Designing a minibinder against a DUF7079 family protein

A tyrosine stands out on the helical surface of this target, a DUF7079 family protein from Pseudomonadaceae. Along the same stretch lie isoleucines and leucines, interspersed with serines and positively charged side chains.

The target sequence is: MDQDHAKIRLVLSQVFVDTEIDYRSIAAQLGTADCRLLKEIFFEEVAPVCYPNLRAPVPPVWTIFDAQWLQAEIANRLARRRRSACAAIKDKILSSYLRLAFSEEWRRLEAELGHGYEK

The 65-residue starting binder is: SSEEFSAFASFAMEMFAYVRRRMRREGDDSLENFRRLAREYDGGQYDLDDDILDDLFEAMQWFYN

Modelled complex:
């Protein structure tokens, strides 16, 4: 695992904690990373694993994601996509839903990265 | 939210069937034709933008291939 990629995943997961989200701080931790790459990691890797934290009907909800847990869960999901066409299709549909459901959160983060990179 | 994703997934599968039939009848399997037909089917229910439509097009292609 590329250490920069793992760091990006963990930083982006902060969007899904049950606290007020400091988008400027998150953007600062991402540095000069390519915005298009960040968007793909956000919607295709991090959001699928982390969004259930914001949809939990009752506590406990996490205020910080464990780094090792996050990497393992993403790796397991990616491995399932590679070995099952059904899982890959389901995950692509899920990614589409997440782009819809979390478009505002992404927009707020993107604004702090200093550019309007919407196509 | 489990219910929200399930509703979206059902919509997507129904939309795939409609759009694929139309694309085949028209002889136009392009991404642009998919976008047009998907928006027509949606009727503004989900306000599907191009990023979402591109993901859905890929999913449809995987499902039927």
């Amino acid at each position: 695992m590329d250490q920069d990629h793992a760091k990006i995943r963990l930083v982006l997961s902060q969007v899904f904690v049950d606290t007020e989200i400091d988008y400027r701080s998150i953007a600062a931790q991402l540095g000069t990373a390519d915005c298009r790459l960040l968007k793909e990691i956000f919607f295709e890797e991090v959001a699928p694993v982390c969004y259930p934290n914001l949809r939990a009907p009752v506590p406990p909800v996490w205020t910080i994601f464990d780094a090792q847990w996050l990497q393992a869960e993403i790796a397991n999901r990616l491995a399932r996509r590679r070995r099952s066409a059904c899982a890959a299709i389901k995950d692509k549909i899920l990614s589409s839903y997440l782009r819809l459901a979390f478009s505002e959160e992404w927009r707020r983060l993107e604004a702090e990265l200093g550019h309007g990179y919407e196509k | 939210s489990s219910e929200e994703f399930s509703a979206f997934a059902s919509f997507a599968m129904e939309m795939f069937a409609y759009v694929r039939r139309r694309m085949r009848r028209e002889g136009d399997d392009s991404l642009e034709n998919f976008r047009r037909l998907a928006r027509e089917y949606d009727g503004g229910q989900y306000d599907l933008d191009d990023d979402i439509l591109d993901d859905l097009f890929e999913a449809m292609q995987w499902f039927y291939n």

The binder's first helix lays Phe5 and Phe8 against target Ile93 and Tyr97. Its third helix runs from target Leu100 to Ile89, with Asp55 and Glu58 pairing with target Lys92. All structures and binding outcomes here are computed predictions, not measurements. Each mutant is made from the current lead, the best design so far, and compared with it.

What happens when the binder takes the replacement A59V? The mutant is expected to be a much weaker binder and is set aside. Ala59, in the third helix, rests against target Lys92, whereas with valine no reliable bound arrangement emerges. The helices probably sit too close here for a branched side chain.

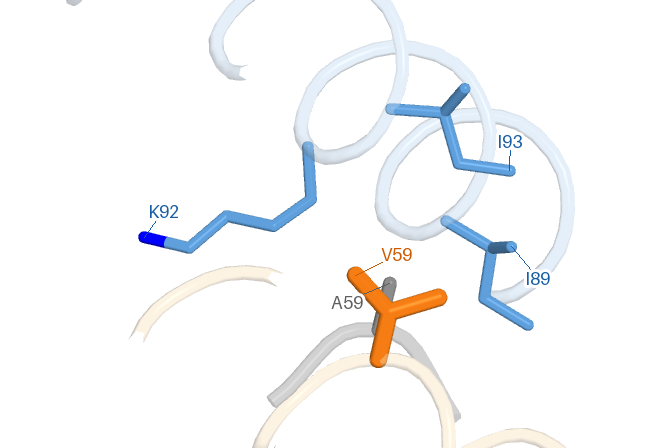
A59V beside target Ile89, Lys92 and Ile93, with the old side chain gray, the new one orange and target residues blue. Only one of the repeated predictions is pictured each time, with dashes for its possible hydrogen bonds; the discussion ignores those that don't recur across predictions.

How does I52V, earlier in the same helix, fare? Predicted binding is about the same, so the current lead stays. Valine touches target Ser96, Arg99 and Leu100 just as isoleucine does, suggesting that a slightly smaller hydrophobic group covers this patch adequately.

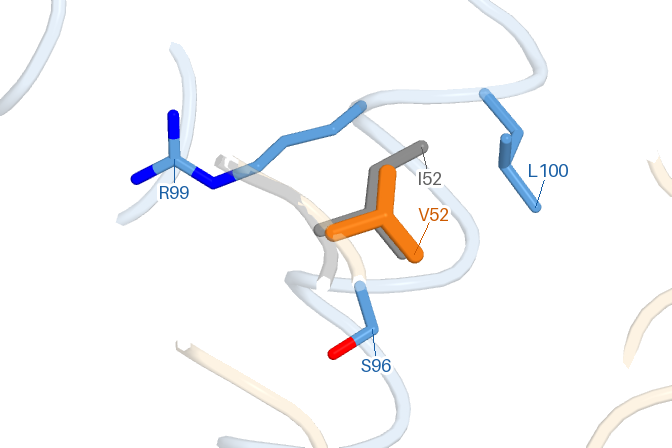
I52V with target Ser96, Arg99 and Leu100.

What comes of pairing E4K with A59G? This mutant is expected to bind about as well as the current lead and is not kept. Lysine, in the binder's opening loop, still leans on target Tyr97 but lacks the glutamate's hydrogen bond. Gly59 only grazes target Ile89 and Lys92, while binder Asp55 gains hydrogen bonds to target Ser96. Losses and gains may cancel.

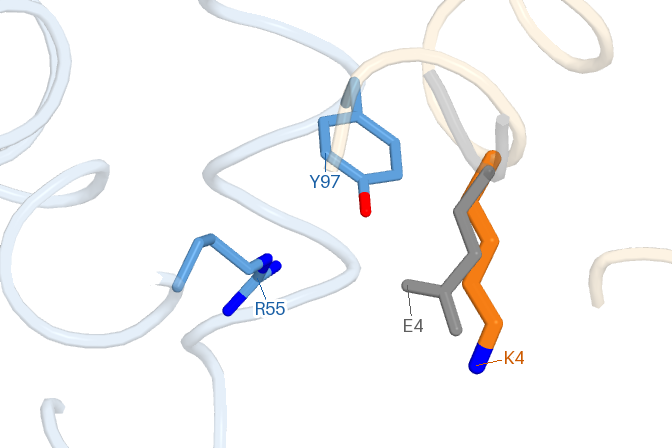
E4K near target Arg55 and Tyr97.

What if E4K comes with A9G, D51S and L56V? A much weaker binder is expected, and the model cannot place it with confidence. In the current lead, Ala9 brushes target Ile93, Asp51 forms a salt bridge with target Lys39, and Leu56 lies against target Ser96. Glycine and valine both favor helices less than the residues they replace, but no single replacement can be blamed.

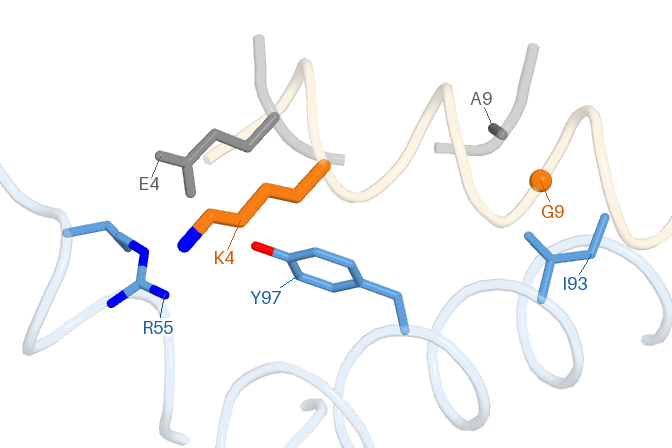
E4K and A9G with target Arg55, Ile93 and Tyr97.

How do F8L, D51F, A59V and W62Y do together? This mutant is expected to be a far weaker binder, with no dependable docking. It shrinks the binder's Phe8, which covers target Ile93, Ser96 and Tyr97, and Trp62, which covers Ala88, Ile89 and Lys92. It also removes the charge that pairs with target Lys39. Since A59V alone is so damaging, the result says little about the other replacements.

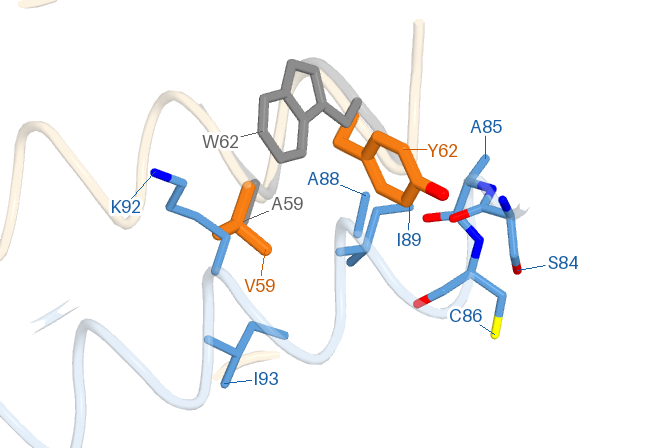
W62Y and A59V, laid onto the earlier design's pose, near target Ala88, Ile89, Lys92 and Ile93.

What does E4S do by itself? The mutant is expected to be a stronger binder and becomes the current lead. Serine gives up the glutamate's hydrogen bond and packing with target Tyr97, but the backbone of binder Glu3 now hydrogen-bonds to that tyrosine. The loop may settle better this way, even though binder Asp51 loses its salt bridge to target Lys39.

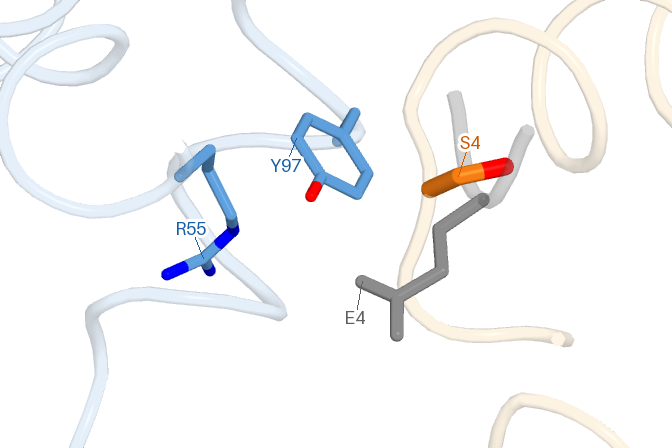
E4S near target Arg55 and Tyr97.

What is the effect of V19A, in the first helix? A stronger binder is expected, and the replacement is carried forward. Neither valine nor alanine makes lasting contact with the target, yet binder Phe16 now reaches target Ile93. The effect is presumably indirect, perhaps through alanine's preference for helices or a shift in the binder's internal packing.

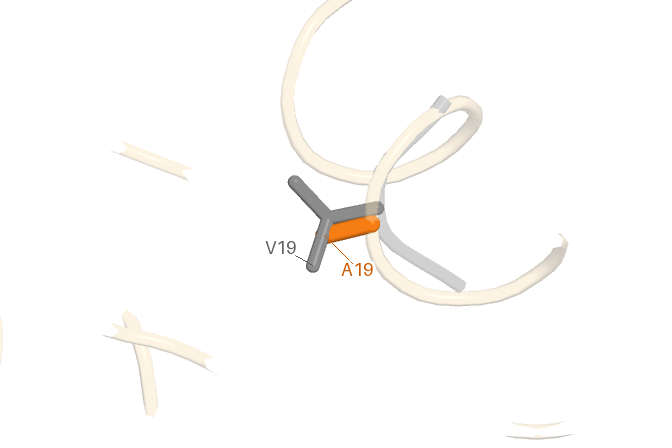
V19A, with no target residue close enough to be drawn.

Where do F5Y, D55N, M60F and W62I take the design? The mutant is expected to be a stronger binder, and all four are kept. Asp55 had salt bridges to target Lys92 and Arg99 but sat near the like charge of target Glu44. Neutral asparagine avoids that repulsion and hydrogen-bonds to Lys92, Ser95 and Ser96. Binder Tyr5 retains target Ile93, Leu94 and Tyr97 but leaves Lys90. Binder Ile62 meets target Ala85 and Ile89, where tryptophan met Ala88, Ile89 and Lys92. Position 60 has no steady target contact either way. The new hydrogen bonds are a plausible explanation, but the credit belongs to the group.

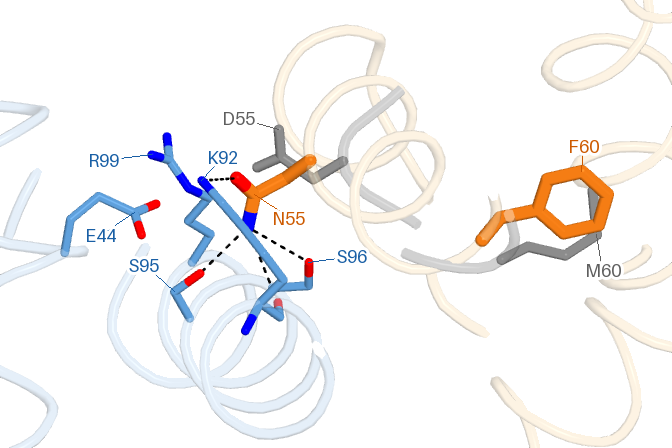
D55N and M60F with target Glu44, Lys92, Ser95, Ser96 and Arg99.

How does the interface respond to I52K? This mutant is expected to be a weaker binder, so Ile52 stays. Lysine keeps contact with target Arg99 and Leu100, touches Ser96 and hydrogen-bonds to it through its own backbone. However, binder Asn55 loses its hydrogen bonds to target Lys92, and Phe8 slips off target Leu100. A positive charge beside Arg99 probably suits this patch less than isoleucine or valine does.

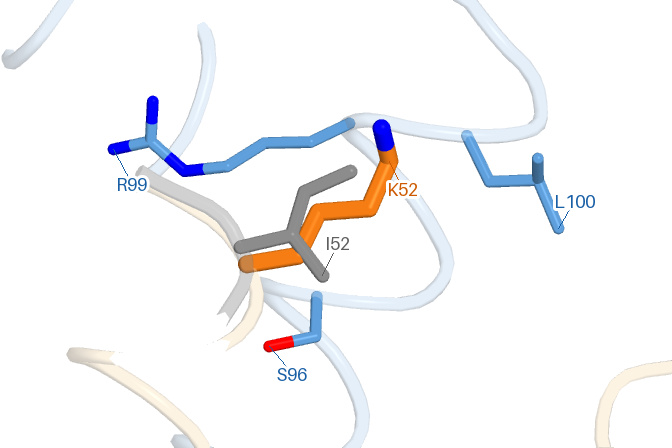
I52K with target Ser96, Arg99 and Leu100.

What about E3F in the opening loop? Expected binding is essentially unchanged, and the current lead stands. The backbone hydrogen bond to target Tyr97 gives way to ring packing against Tyr97, Leu100 and Ala101, apparently an even trade.

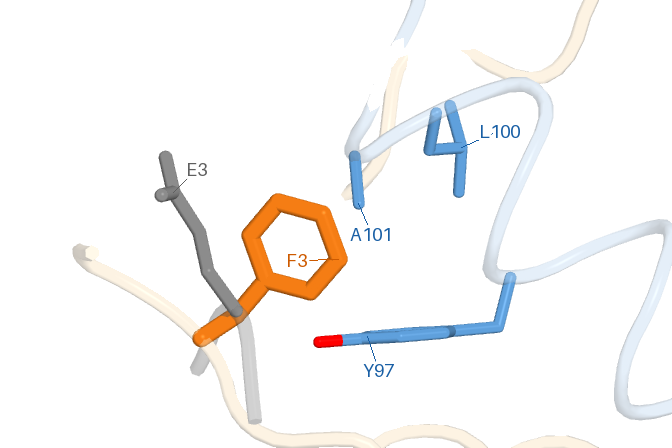
E3F with target Tyr97, Leu100 and Ala101.

What follows from S4V with N55S? The mutant is expected to be neither a stronger nor a weaker binder and is not adopted. Valine presses on target Tyr97, which serine hardly reached. Binder Ser55 lets go of target Lys92 but keeps hydrogen bonds to Ser95 and Ser96, and the backbone of binder Leu56 also bonds to Ser96. A small polar residue seems workable at 55, at least in this pairing.

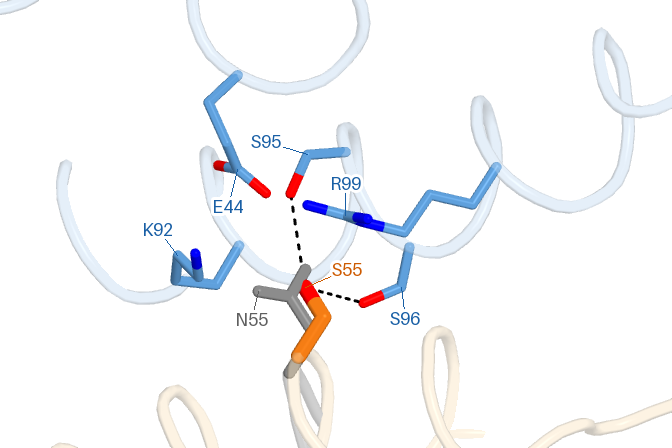
N55S with target Glu44, Lys92, Ser95, Ser96 and Arg99.

How do Y5P, F8M, M13I and F63Y fare as a set? A weaker binder is expected, and none is kept. Pro5 and Met8 both lose the contact their aromatic predecessors made with target Ile93, though proline picks up target Tyr51. Binder position 13 still just skims Ile93, and 63 still rests on target Ile89. Uncovering Ile93 is a likely cost, and proline may also disturb the first helix.

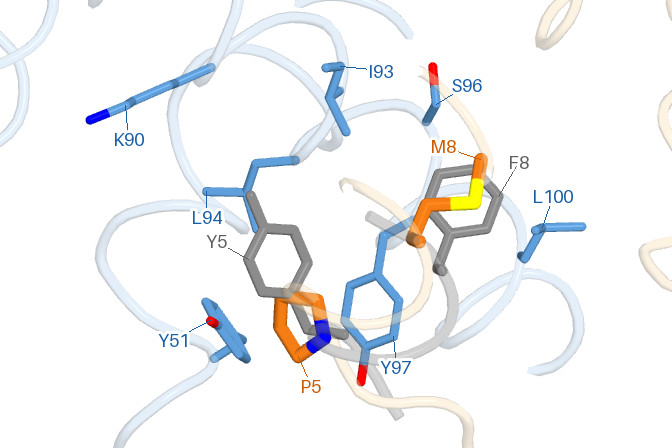
F8M and Y5P with target Tyr51, Ile93, Leu94, Ser96, Tyr97 and Leu100.

What results from A59G with F63K? This mutant is expected to be a stronger binder and takes over as the current lead. Glycine largely gives up alanine's contact with target Ile89, while lysine lies against Ile89 as phenylalanine did, presumably using its hydrocarbon stem. Binder Met13 and Phe16 now pack against target Ile93, and Asn55 against target Arg99. Less bulk may let the helices settle closer, but A59G brought no gain alongside E4K and cannot take the credit alone.

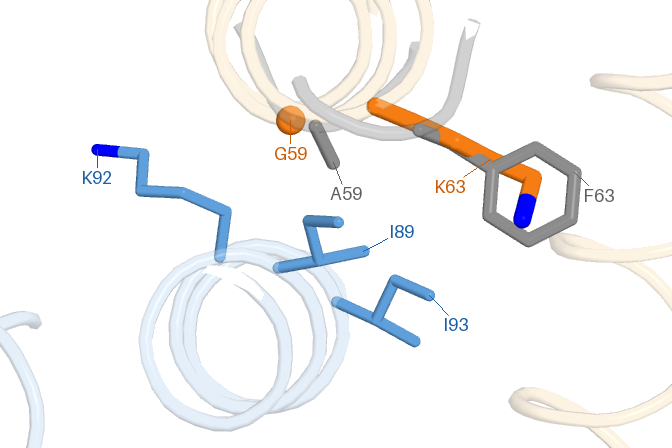
A59G and F63K with target Ile89, Lys92 and Ile93.

What do E3K, A9F, F16Y and E58D do in combination? The mutant is expected to be a much weaker binder and is dropped. Binder Lys3 keeps the backbone bond to target Tyr97, and Phe9 reaches target Lys90 and Ile93, which alanine scarcely touched. But Tyr16 loses Ile93, the shorter Asp58 keeps its salt bridge to target Lys92 without the packing, and Ile62 leaves target Ala85 and Ile89. The new ring at 9 may wedge the surfaces apart, though it is not tested alone.

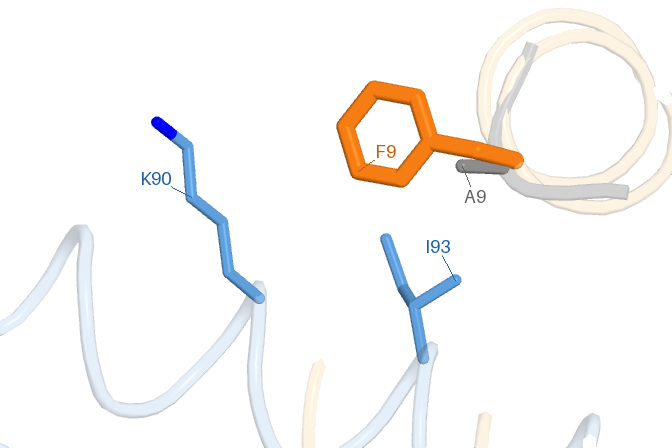
A9F with target Lys90 and Ile93.

What happens with E3I, D51F, N55F and G59A? Here the expectation is a far weaker binder, so the current lead stays. Binder Asp51, by now salt-bridged to target Lys39 and Arg99, and Asn55, hydrogen-bonded to target Lys92, Ser95 and Ser96, become rings that merely lean on Arg99. Binder Tyr5 also loses target Ile93, and Ile52 loses Arg99. Added packing from Ile3 on target Tyr97 and Leu100, and from Ala59 on Ile89 and Lys92, does not compensate. Stripping polar partners from a polar patch is the likeliest cause.

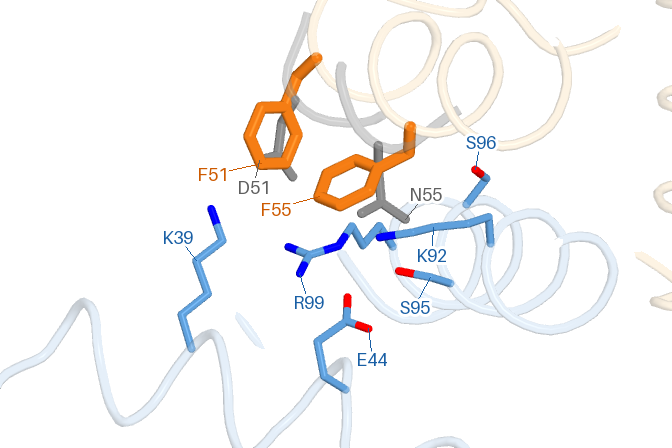
N55F and D51F with target Lys39, Glu44, Lys92, Ser95, Ser96 and Arg99.

How does A12Y with I62V turn out? A much weaker binder is expected, and neither replacement is kept. Tyrosine touches target Ile93 as alanine did, but needs far more room. Valine holds target Ile89 while losing Ala85 and Ala88, and binder Asn55 loses its bond to the backbone of target Lys92. Crowding at 12, thinner coverage at 62, or both could be responsible.

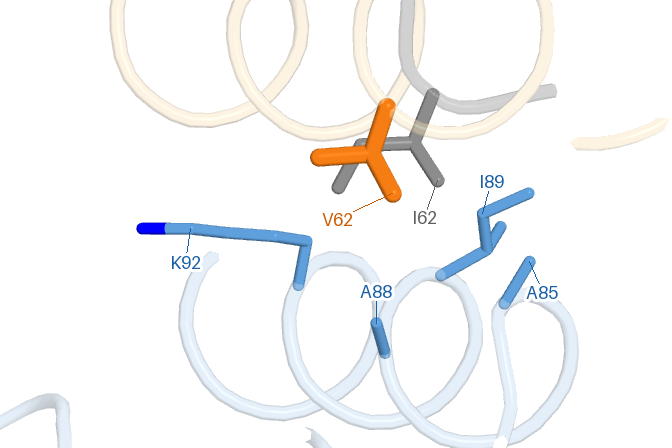
I62V with target Ala85, Ala88, Ile89 and Lys92.

The best design overall carries E4S, F5Y, V19A, D55N, A59G, M60F, W62I and F63K. It is expected to be a much stronger binder than the start, and its interface is modelled with confidence.

Its sequence is: SSESYSAFASFAMEMFAYARRRMRREGDDSLENFRRLAREYDGGQYDLDDDILDNLFEGFQIKYN

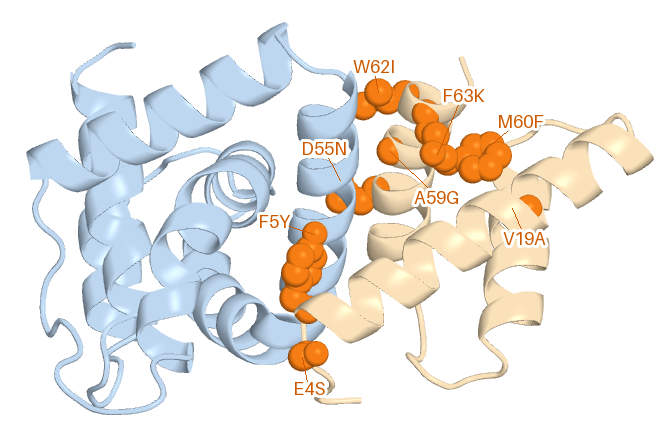
The whole final complex, with the target pale blue, the binder pale orange and side chains that differ from the start as orange spheres.

The predictions favor a binder that covers the target's hydrophobic residues and offers polar partners to the patch beside them. Aromatic rings at binder positions 5 and 8 cover target Ile93 and Tyr97, with Ala12, Met13 and Phe16 closing around Ile93. Serine at 4 accompanies a backbone hydrogen bond from position 3 to Tyr97. Isoleucine or valine at 52 suits target Leu100, and isoleucine at 62 suits target Ala85, Ala88 and Ile89. A small, neutral hydrogen-bonding residue at 55 serves target Ser95 and Ser96, flanked by acids at 51 and 58 for target Lys39, Arg99 and Lys92. Position 59 is best kept to glycine or alanine, and alanine is preferred to valine at 19. The clearest things to avoid are valine at 59 and lysine at 52. Large rings at 9, 12, 51 and 55, and loss of the rings at 5 and 8, also look unfavorable in the predictions, though each appears only alongside other replacements.